# Fitting a minibinder to a STAS/SEC14 domain-containing protein

A surface that mixes oily and charged side chains poses a chemical problem: a partner must cover the hydrophobic groups without stranding charges away from water. This largely helical site, on a STAS/SEC14 domain-containing protein from Anaerolineae, sets leucines and methionines among glutamates and arginines. All structures and binding effects here are computed estimates that await experimental confirmation.

Target sequence: MATIRIESQVTPDALLQAVGQLSAADLERVVAQVLRLQAQHKAASLSSRETELLLKINQGVPAAANARYQSLQSKRQAEQLTAEERRELSRLINQREKLQAQRLESLAELARLRNMTLRGVMKQLGIQSPGYA

Starting binder, 66 residues: MRERIERKASYAFRAYLKLYDIEEANEDSFDEAAELYQFFFGGDFSEEEYELFRELFLELVEKARR

Backbone model:
């Protein structure tokens, strides 16, 4: 006996109606498969999301921008900044703060996914409290 | 000063939403979130800056609950 597959768009209500006509044994089989699919989706989703979060957490300030920031900070301490350089340093400070905020968001989400405190996740990853603005 | 504190409150609020549900927000949640943010970014707020930060953070919480 050959099985013919028919591809159609099925609404959830139509699916529930069809499931309601199954025998008890067939219903149990369908429920088991749905739960299996749900578990597979959750596992894949969590693994993918955790990977995305780890990549974001390890994302650093571009090396050139960091070098420029350090140079301008040295000039600021020596009181040698021009007006243009003050504006540039301000933009770099804002960029660093924004990246730190994004890092905090990613760490917070990872902590929730792992059912850990934020401090616990930071310790697990070897991240020290950032003291820079 | 106000613009800087508004930005920091916004960042703290975004991180807070990743840790907690908005329905759980209250005075105790604010204190915890503010301490976390000060720890993470360095706690340089004066008492006046801290009160402004708290006010702005609670406004964001109230808006999100609507």

Each step makes substitutions in the best binder so far, called the parent sequence. Target residues are marked as such; all others belong to the binder.

## Helix 1 and nearby loops

Are Tyr20 to Lys and Gly43 to Ile together likely to gain or lose affinity for the target? A gain is predicted, and the pair enters the parent sequence. The contacts do not explain it: position 20 only grazes target Arg112 either way, and loop position 43 has no lasting contact.

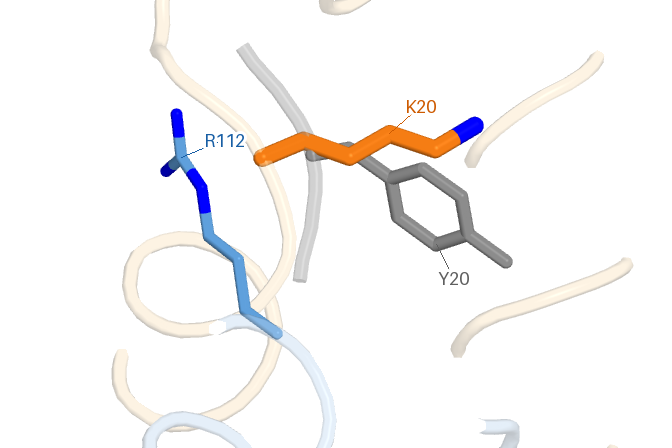
Tyr20 to Lys near target Arg112, with the old side chain gray, the new one orange and target residues blue. These views use one predicted model apiece and draw its polar contacts as dashes; the description keeps to bonds found in a majority of the models.

What do Ala15 to Val, Leu19 to Met, Asp21 to Glu and Glu35 to Phe do to affinity? They are predicted to reduce it sharply and are dropped. In the parent sequence, Ala15 rests against target Leu104 and Glu105, Leu19 meets target Ala108, Asp21 pairs with target Arg112, and Glu35 has no steady partner. The variant cannot be placed reliably on the target. Branched valine may crowd a spot suited to alanine, but no single substitution can be blamed.

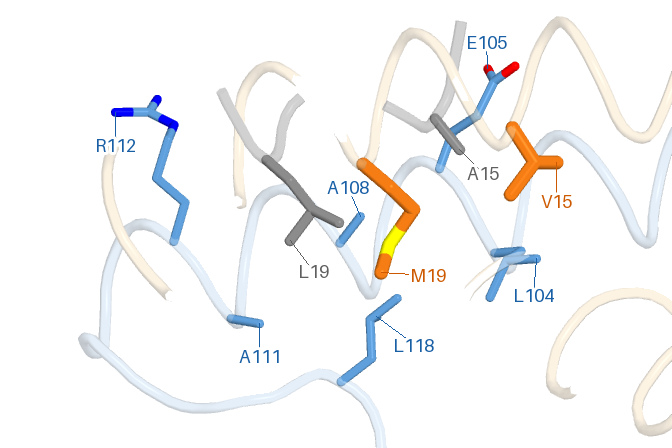
Ala15 to Val and Leu19 to Met, with target Leu104, Glu105, Ala108 and Leu118.

How does Lys8 to Arg change affinity? It raises predicted affinity and is kept. Both side chains form a salt bridge with target Glu97, but arginine's broad guanidinium group may engage the carboxylate more favorably. Elsewhere, Phe39 gains contact with target Leu118.

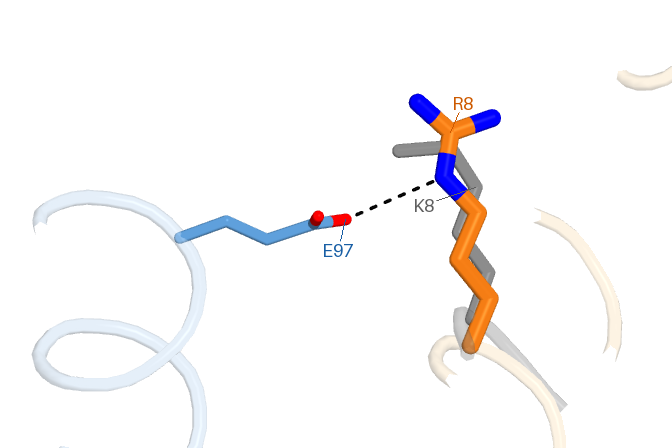
Lys8 to Arg beside target Glu97.

## Helix 2 and the hydrophobic patch

Would the binder bind better or worse after Phe40 to Gln? Much worse, the prediction says, so phenylalanine stays. Its ring lies against target Gln100, Leu104, Leu107, Met122 and Pro130. Glutamine hydrogen-bonds to the backbone of target Gln100 and still touches target Leu104, but loses target Leu107, Met122 and Pro130. A polar bond apparently cannot repay that lost hydrophobic packing.

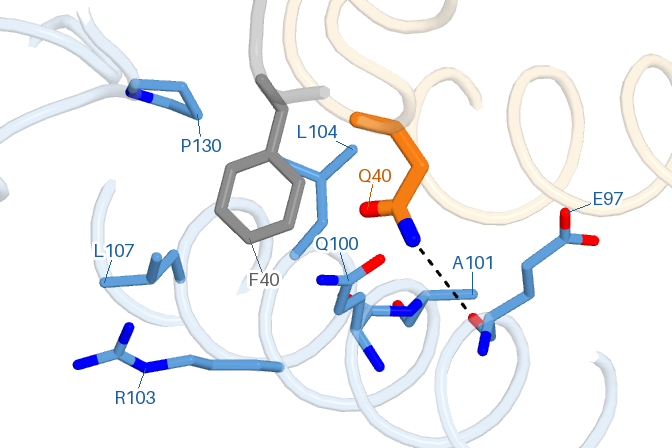
Phe40 to Gln among target Gln100, Leu104, Leu107 and Pro130.

Does Tyr37 to Met improve recognition of the target? No, predicted recognition worsens greatly, and tyrosine is retained. Its hydroxyl hydrogen-bonds to target Glu97, whereas methionine has no comparable donor and finds no steady contact. The backbone bond from Phe40 to target Ser129 also disappears, suggesting that Tyr37 helps seat this helix.

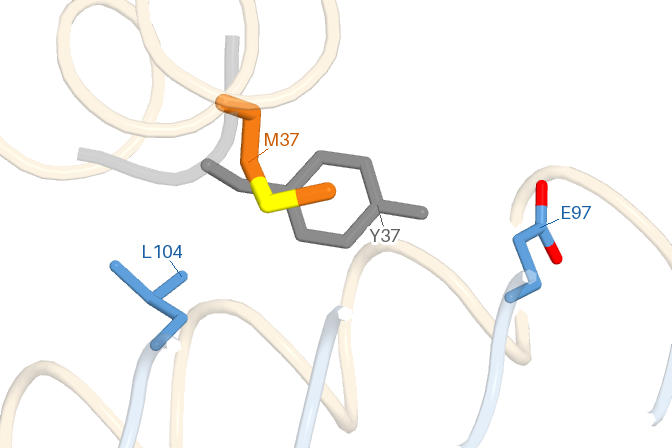
Tyr37 to Met near target Glu97 and Leu104.

Would you expect Leu36 to Phe to loosen the binder's hold? Yes, the modelled hold loosens, so leucine remains. Leucine packs against target Leu118. Phenylalanine keeps that contact and also reaches target Arg119, but Phe39 loses touch with target Leu118. The larger ring may disturb its neighbor's fit.

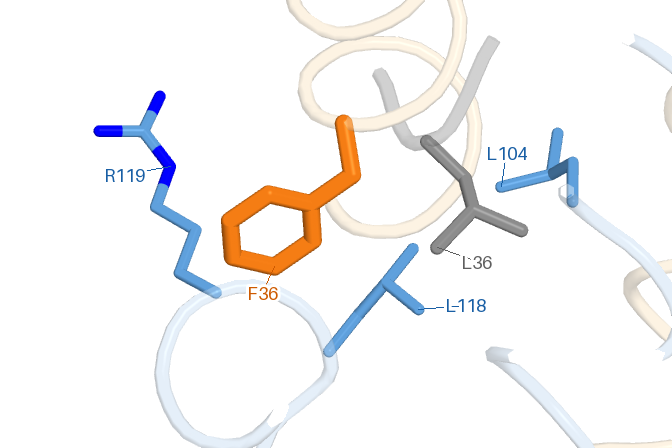
Leu36 to Phe with target Leu104, Leu118 and Arg119.

## The patch, its rim and the surrounding surface

Is affinity likely to rise or fall with Lys18 to Ala, Leu19 to Tyr, Asp21 to Gly and Phe40 to Tyr? It is predicted to rise, and all four join the parent sequence. Tyr19 extends leucine's contact with target Ala108 to target Ala111, Thr117 and Leu118, and hydrogen-bonds to that leucine's backbone. Tyr40 preserves phenylalanine's packing while adding a hydrogen bond to target Gln100.

Ala18 gives up a salt bridge to target Glu109, but removes a positive charge near target Arg49 and makes a backbone hydrogen bond to target Arg112. Gly21 loses aspartate's salt bridge to target Arg112. Added packing and hydrogen bonds plausibly outweigh the lost charge pairs, though the credit cannot be divided.

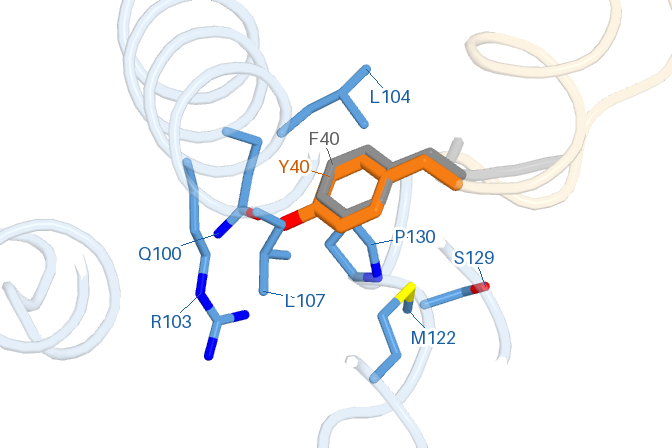
Phe40 to Tyr among target Gln100, Arg103, Leu104, Leu107, Met122 and Pro130.

What happens to affinity with Met1 to Ser, Phe13 to Tyr and Phe39 to Asp? Computed affinity goes up, and all three are carried forward. Positions 1 and 13 have no steady target contact before or after. Phe39 lies against target Leu118 and Arg119; aspartate gives up the leucine but forms a salt bridge with the arginine. Tyr40 also gains a hydrogen bond to target Arg103. Charge pairing is a plausible cause, although Asp39 is not tested alone.

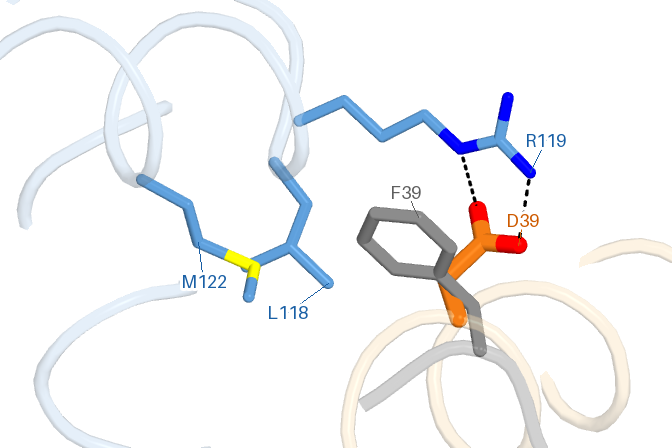
Phe39 to Asp near target Leu118, Arg119 and Met122.

How do Glu24 to Ala and Asp31 to Glu affect affinity? They leave the estimate about unchanged and are not adopted. Neither position, one in a loop and one in helix 2, engages the target with either side chain. Tyr40 loses its contact with target Arg103, which may therefore contribute little.

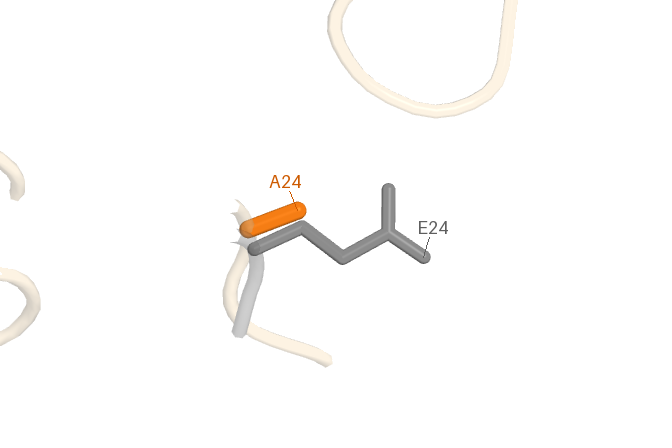
Glu24 to Ala, with no target residue close enough to draw.

Would binding be better or worse after Glu6 to Arg, Ile22 to Leu and Leu60 to Glu? Neither: predicted binding is similar, and the parent sequence stands. These positions, in helix 1, a loop and helix 3, lack steady target contacts before and after, which probably explains why even a charge reversal passes unnoticed.

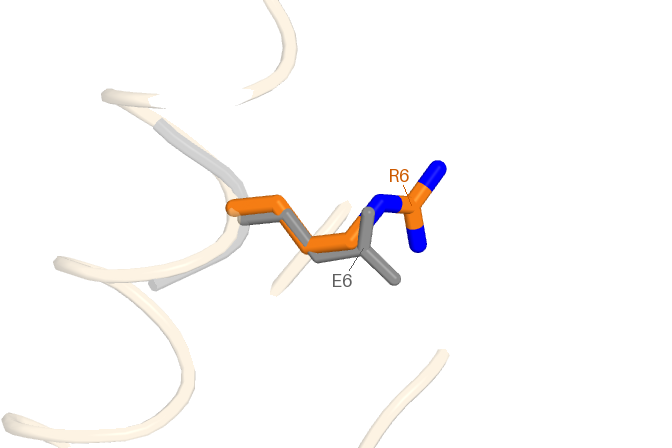
Glu6 to Arg, with no target residue nearby.

## Helix 2 and its flanking regions

Do Tyr19 to Met, Leu36 to Phe, Asp39 to His and Phe41 to Tyr confer better recognition? No, computed recognition is far poorer, and the set is discarded. Met19 loses tyrosine's broad packing and hydrogen bond, only brushing target Ala108 and Arg112. His39 replaces the salt bridge to target Arg119 with a hydrogen bond. Phe36 reaches beyond target Leu118 to target Leu104 and Ala108, while Tyr41 trades packing on target Ala101 and Leu104 for a hydrogen bond to that alanine's backbone. Phe36 is already unfavorable alone, but any of the others could add to the loss.

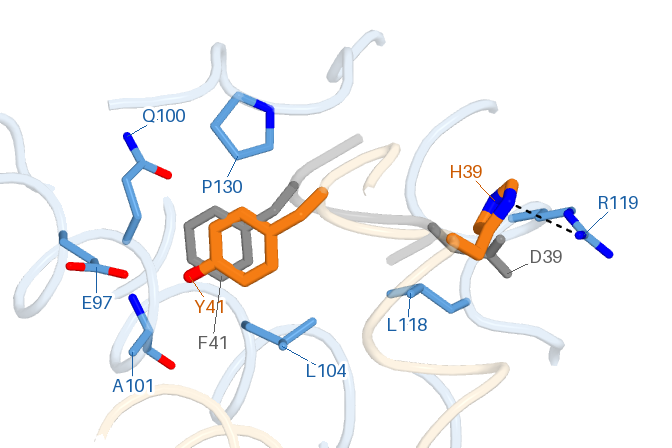
Phe41 to Tyr and Asp39 to His, with target Gln100, Ala101, Leu104, Arg119 and Pro130.

Should Arg4 to Tyr, Lys20 to Pro, Asp39 to Asn and Phe41 to Met loosen the hold? Yes, the predicted hold is far weaker, and none is kept. Arg4 and Lys20 only skim the target in the parent sequence, while Asp39 pairs with target Arg119 and Phe41 covers target Gln100, Ala101, Leu104 and Pro130. No dependable bound arrangement emerges for the variant. Proline may distort helix 1, asparagine lacks the charge and methionine lacks the ring, but these possible causes cannot be separated.

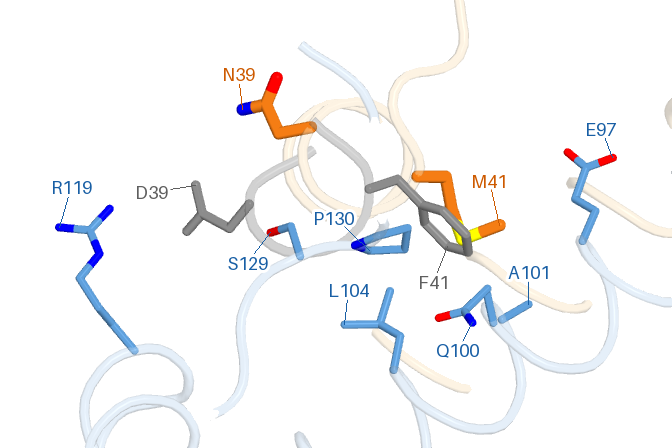
Phe41 to Met and Asp39 to Asn, with target Gln100, Leu104, Arg119 and Pro130.

Is Leu60 to Glu alone likely to gain or lose affinity? Likely neither; predicted affinity holds, and leucine stays. Neither side chain at this helix 3 position engages the target, consistent with its earlier appearance in a group.

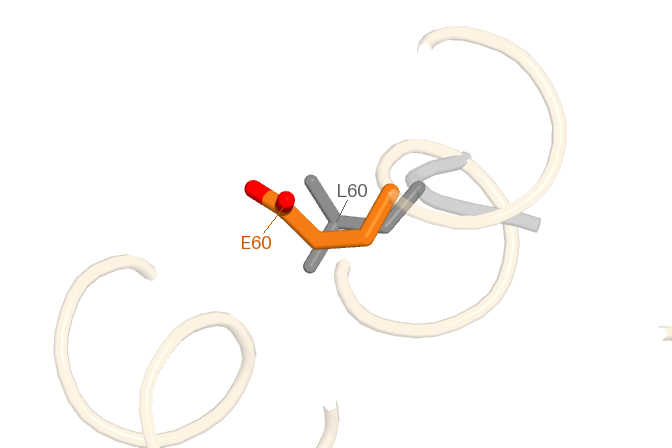
Leu60 to Glu, with no target residue in range.

What do Glu24 to Ala and Asp44 to Thr do to affinity? They leave computed affinity much as it is and are set aside. Both remove negative charges from loops without steady target contacts, and neither replacement finds a partner. Tyr40 again loses target Arg103 at no evident cost.

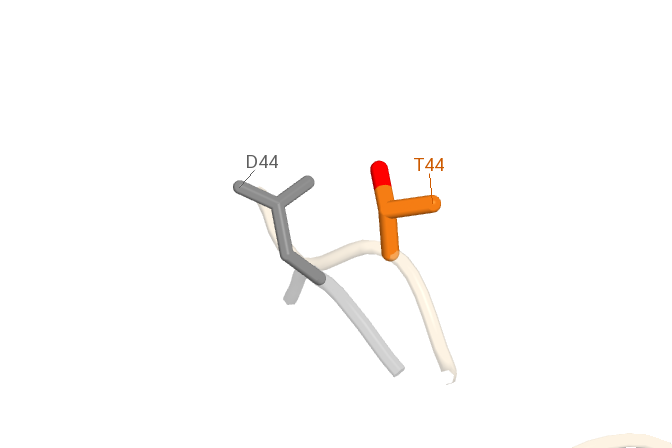
Asp44 to Thr, with no target residue close by.

## Across the helices

How does affinity respond to Arg8 to His, Arg14 to Tyr, Lys20 to Trp and Tyr40 to Gln? It falls steeply in the prediction, so the parent sequence is retained. His8 exchanges the salt bridge to target Glu97 for a hydrogen bond and packing, and Tyr14 loses the salt bridge to target Glu105. The binder shifts, and position 20 goes from grazing target Arg112 to resting on target Arg119. Gln40 has only a backbone hydrogen bond to target Gln100 in place of the ring's extensive packing. This echoes the earlier glutamine result, though the lost charges may also matter.

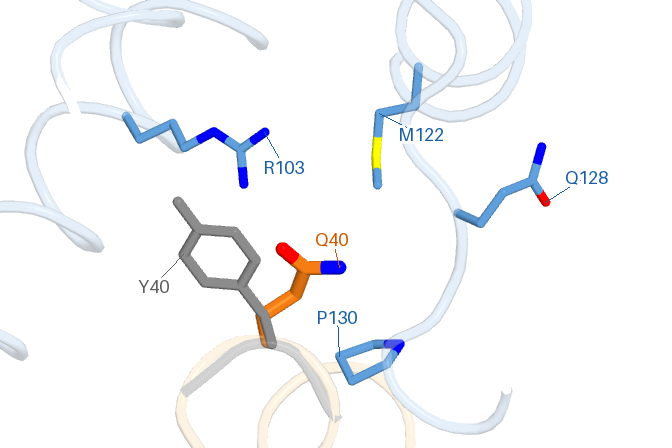
Tyr40 to Gln near target Arg103, Met122, Gln128 and Pro130, with the old binder laid onto the new pose.

Would the binder bind better or worse with Phe30 to Trp and Leu56 to Phe? Neither, as modelled binding is similar, and the pair is not adopted. These positions in helices 2 and 3 make no steady target contact, and the larger side chains add none.

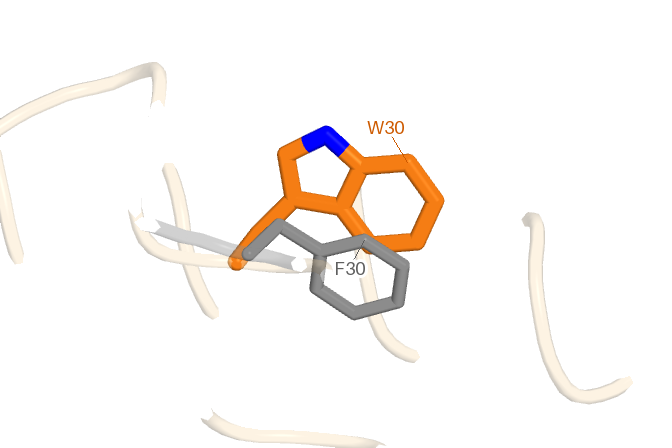
Phe30 to Trp, with no target residue within drawing distance.

Do Phe30 to Trp and Asp31 to Glu improve recognition? No, predicted recognition is essentially unaffected, and the parent sequence stays. Neither helix 2 position engages the target before or after. Asp39 gains a backbone hydrogen bond to target Ser129 while Arg8 loses its salt bridge to target Glu97, so that bridge may be dispensable or its loss offset.

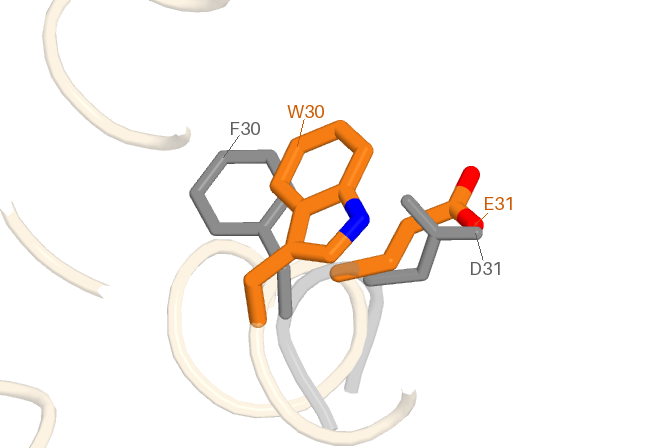
Phe30 to Trp and Asp31 to Glu, with no target residue nearby.

## What this target asks of a binder

The best design overall emerges from the step combining Met1 to Ser, Phe13 to Tyr and Phe39 to Asp. It is predicted to bind far better than the starting binder, with a confidently modelled interface.

Final sequence: SRERIERRASYAYRAYLAYKGIEEANEDSFDEAAELYQDYFGIDFSEEEYELFRELFLELVEKARR

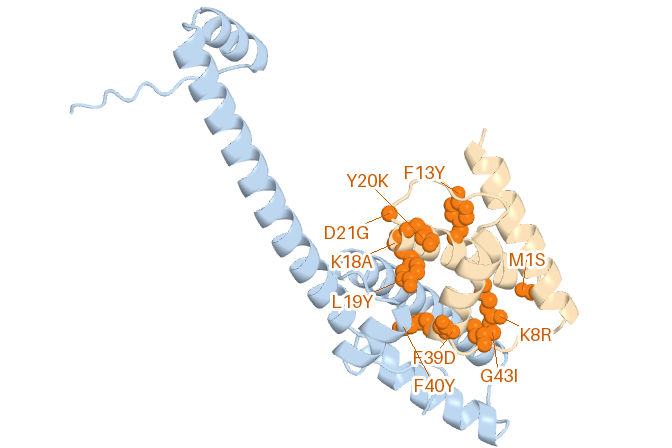
The final complex, with the target pale blue, the binder pale orange and side chains that differ from the start as orange spheres.

The predictions favor an aromatic ring at binder position 40 against target Leu104, Leu107, Met122 and Pro130, tyrosine at 37, and leucine at 36 against target Leu118. They prefer arginine to lysine at 8, facing target Glu97.

With support only from grouped substitutions, they also favor Tyr19 reaching target Leu118, Asp39 pairing with target Arg119, Arg14 pairing with target Glu105, and small Ala15 and hydrophobic Phe41 against target Leu104. Tyr11 adds packing on target Glu97 and Ala101 but is never varied.

The predictions argue against glutamine at 40, methionine at 37 and phenylalanine at 36, and suggest caution with proline in helix 1. Substitutions away from the interface mostly leave computed affinity alone. The favored binder covers the hydrophobic patch with well-fitted side chains and meets the surrounding charges with complementary polar groups.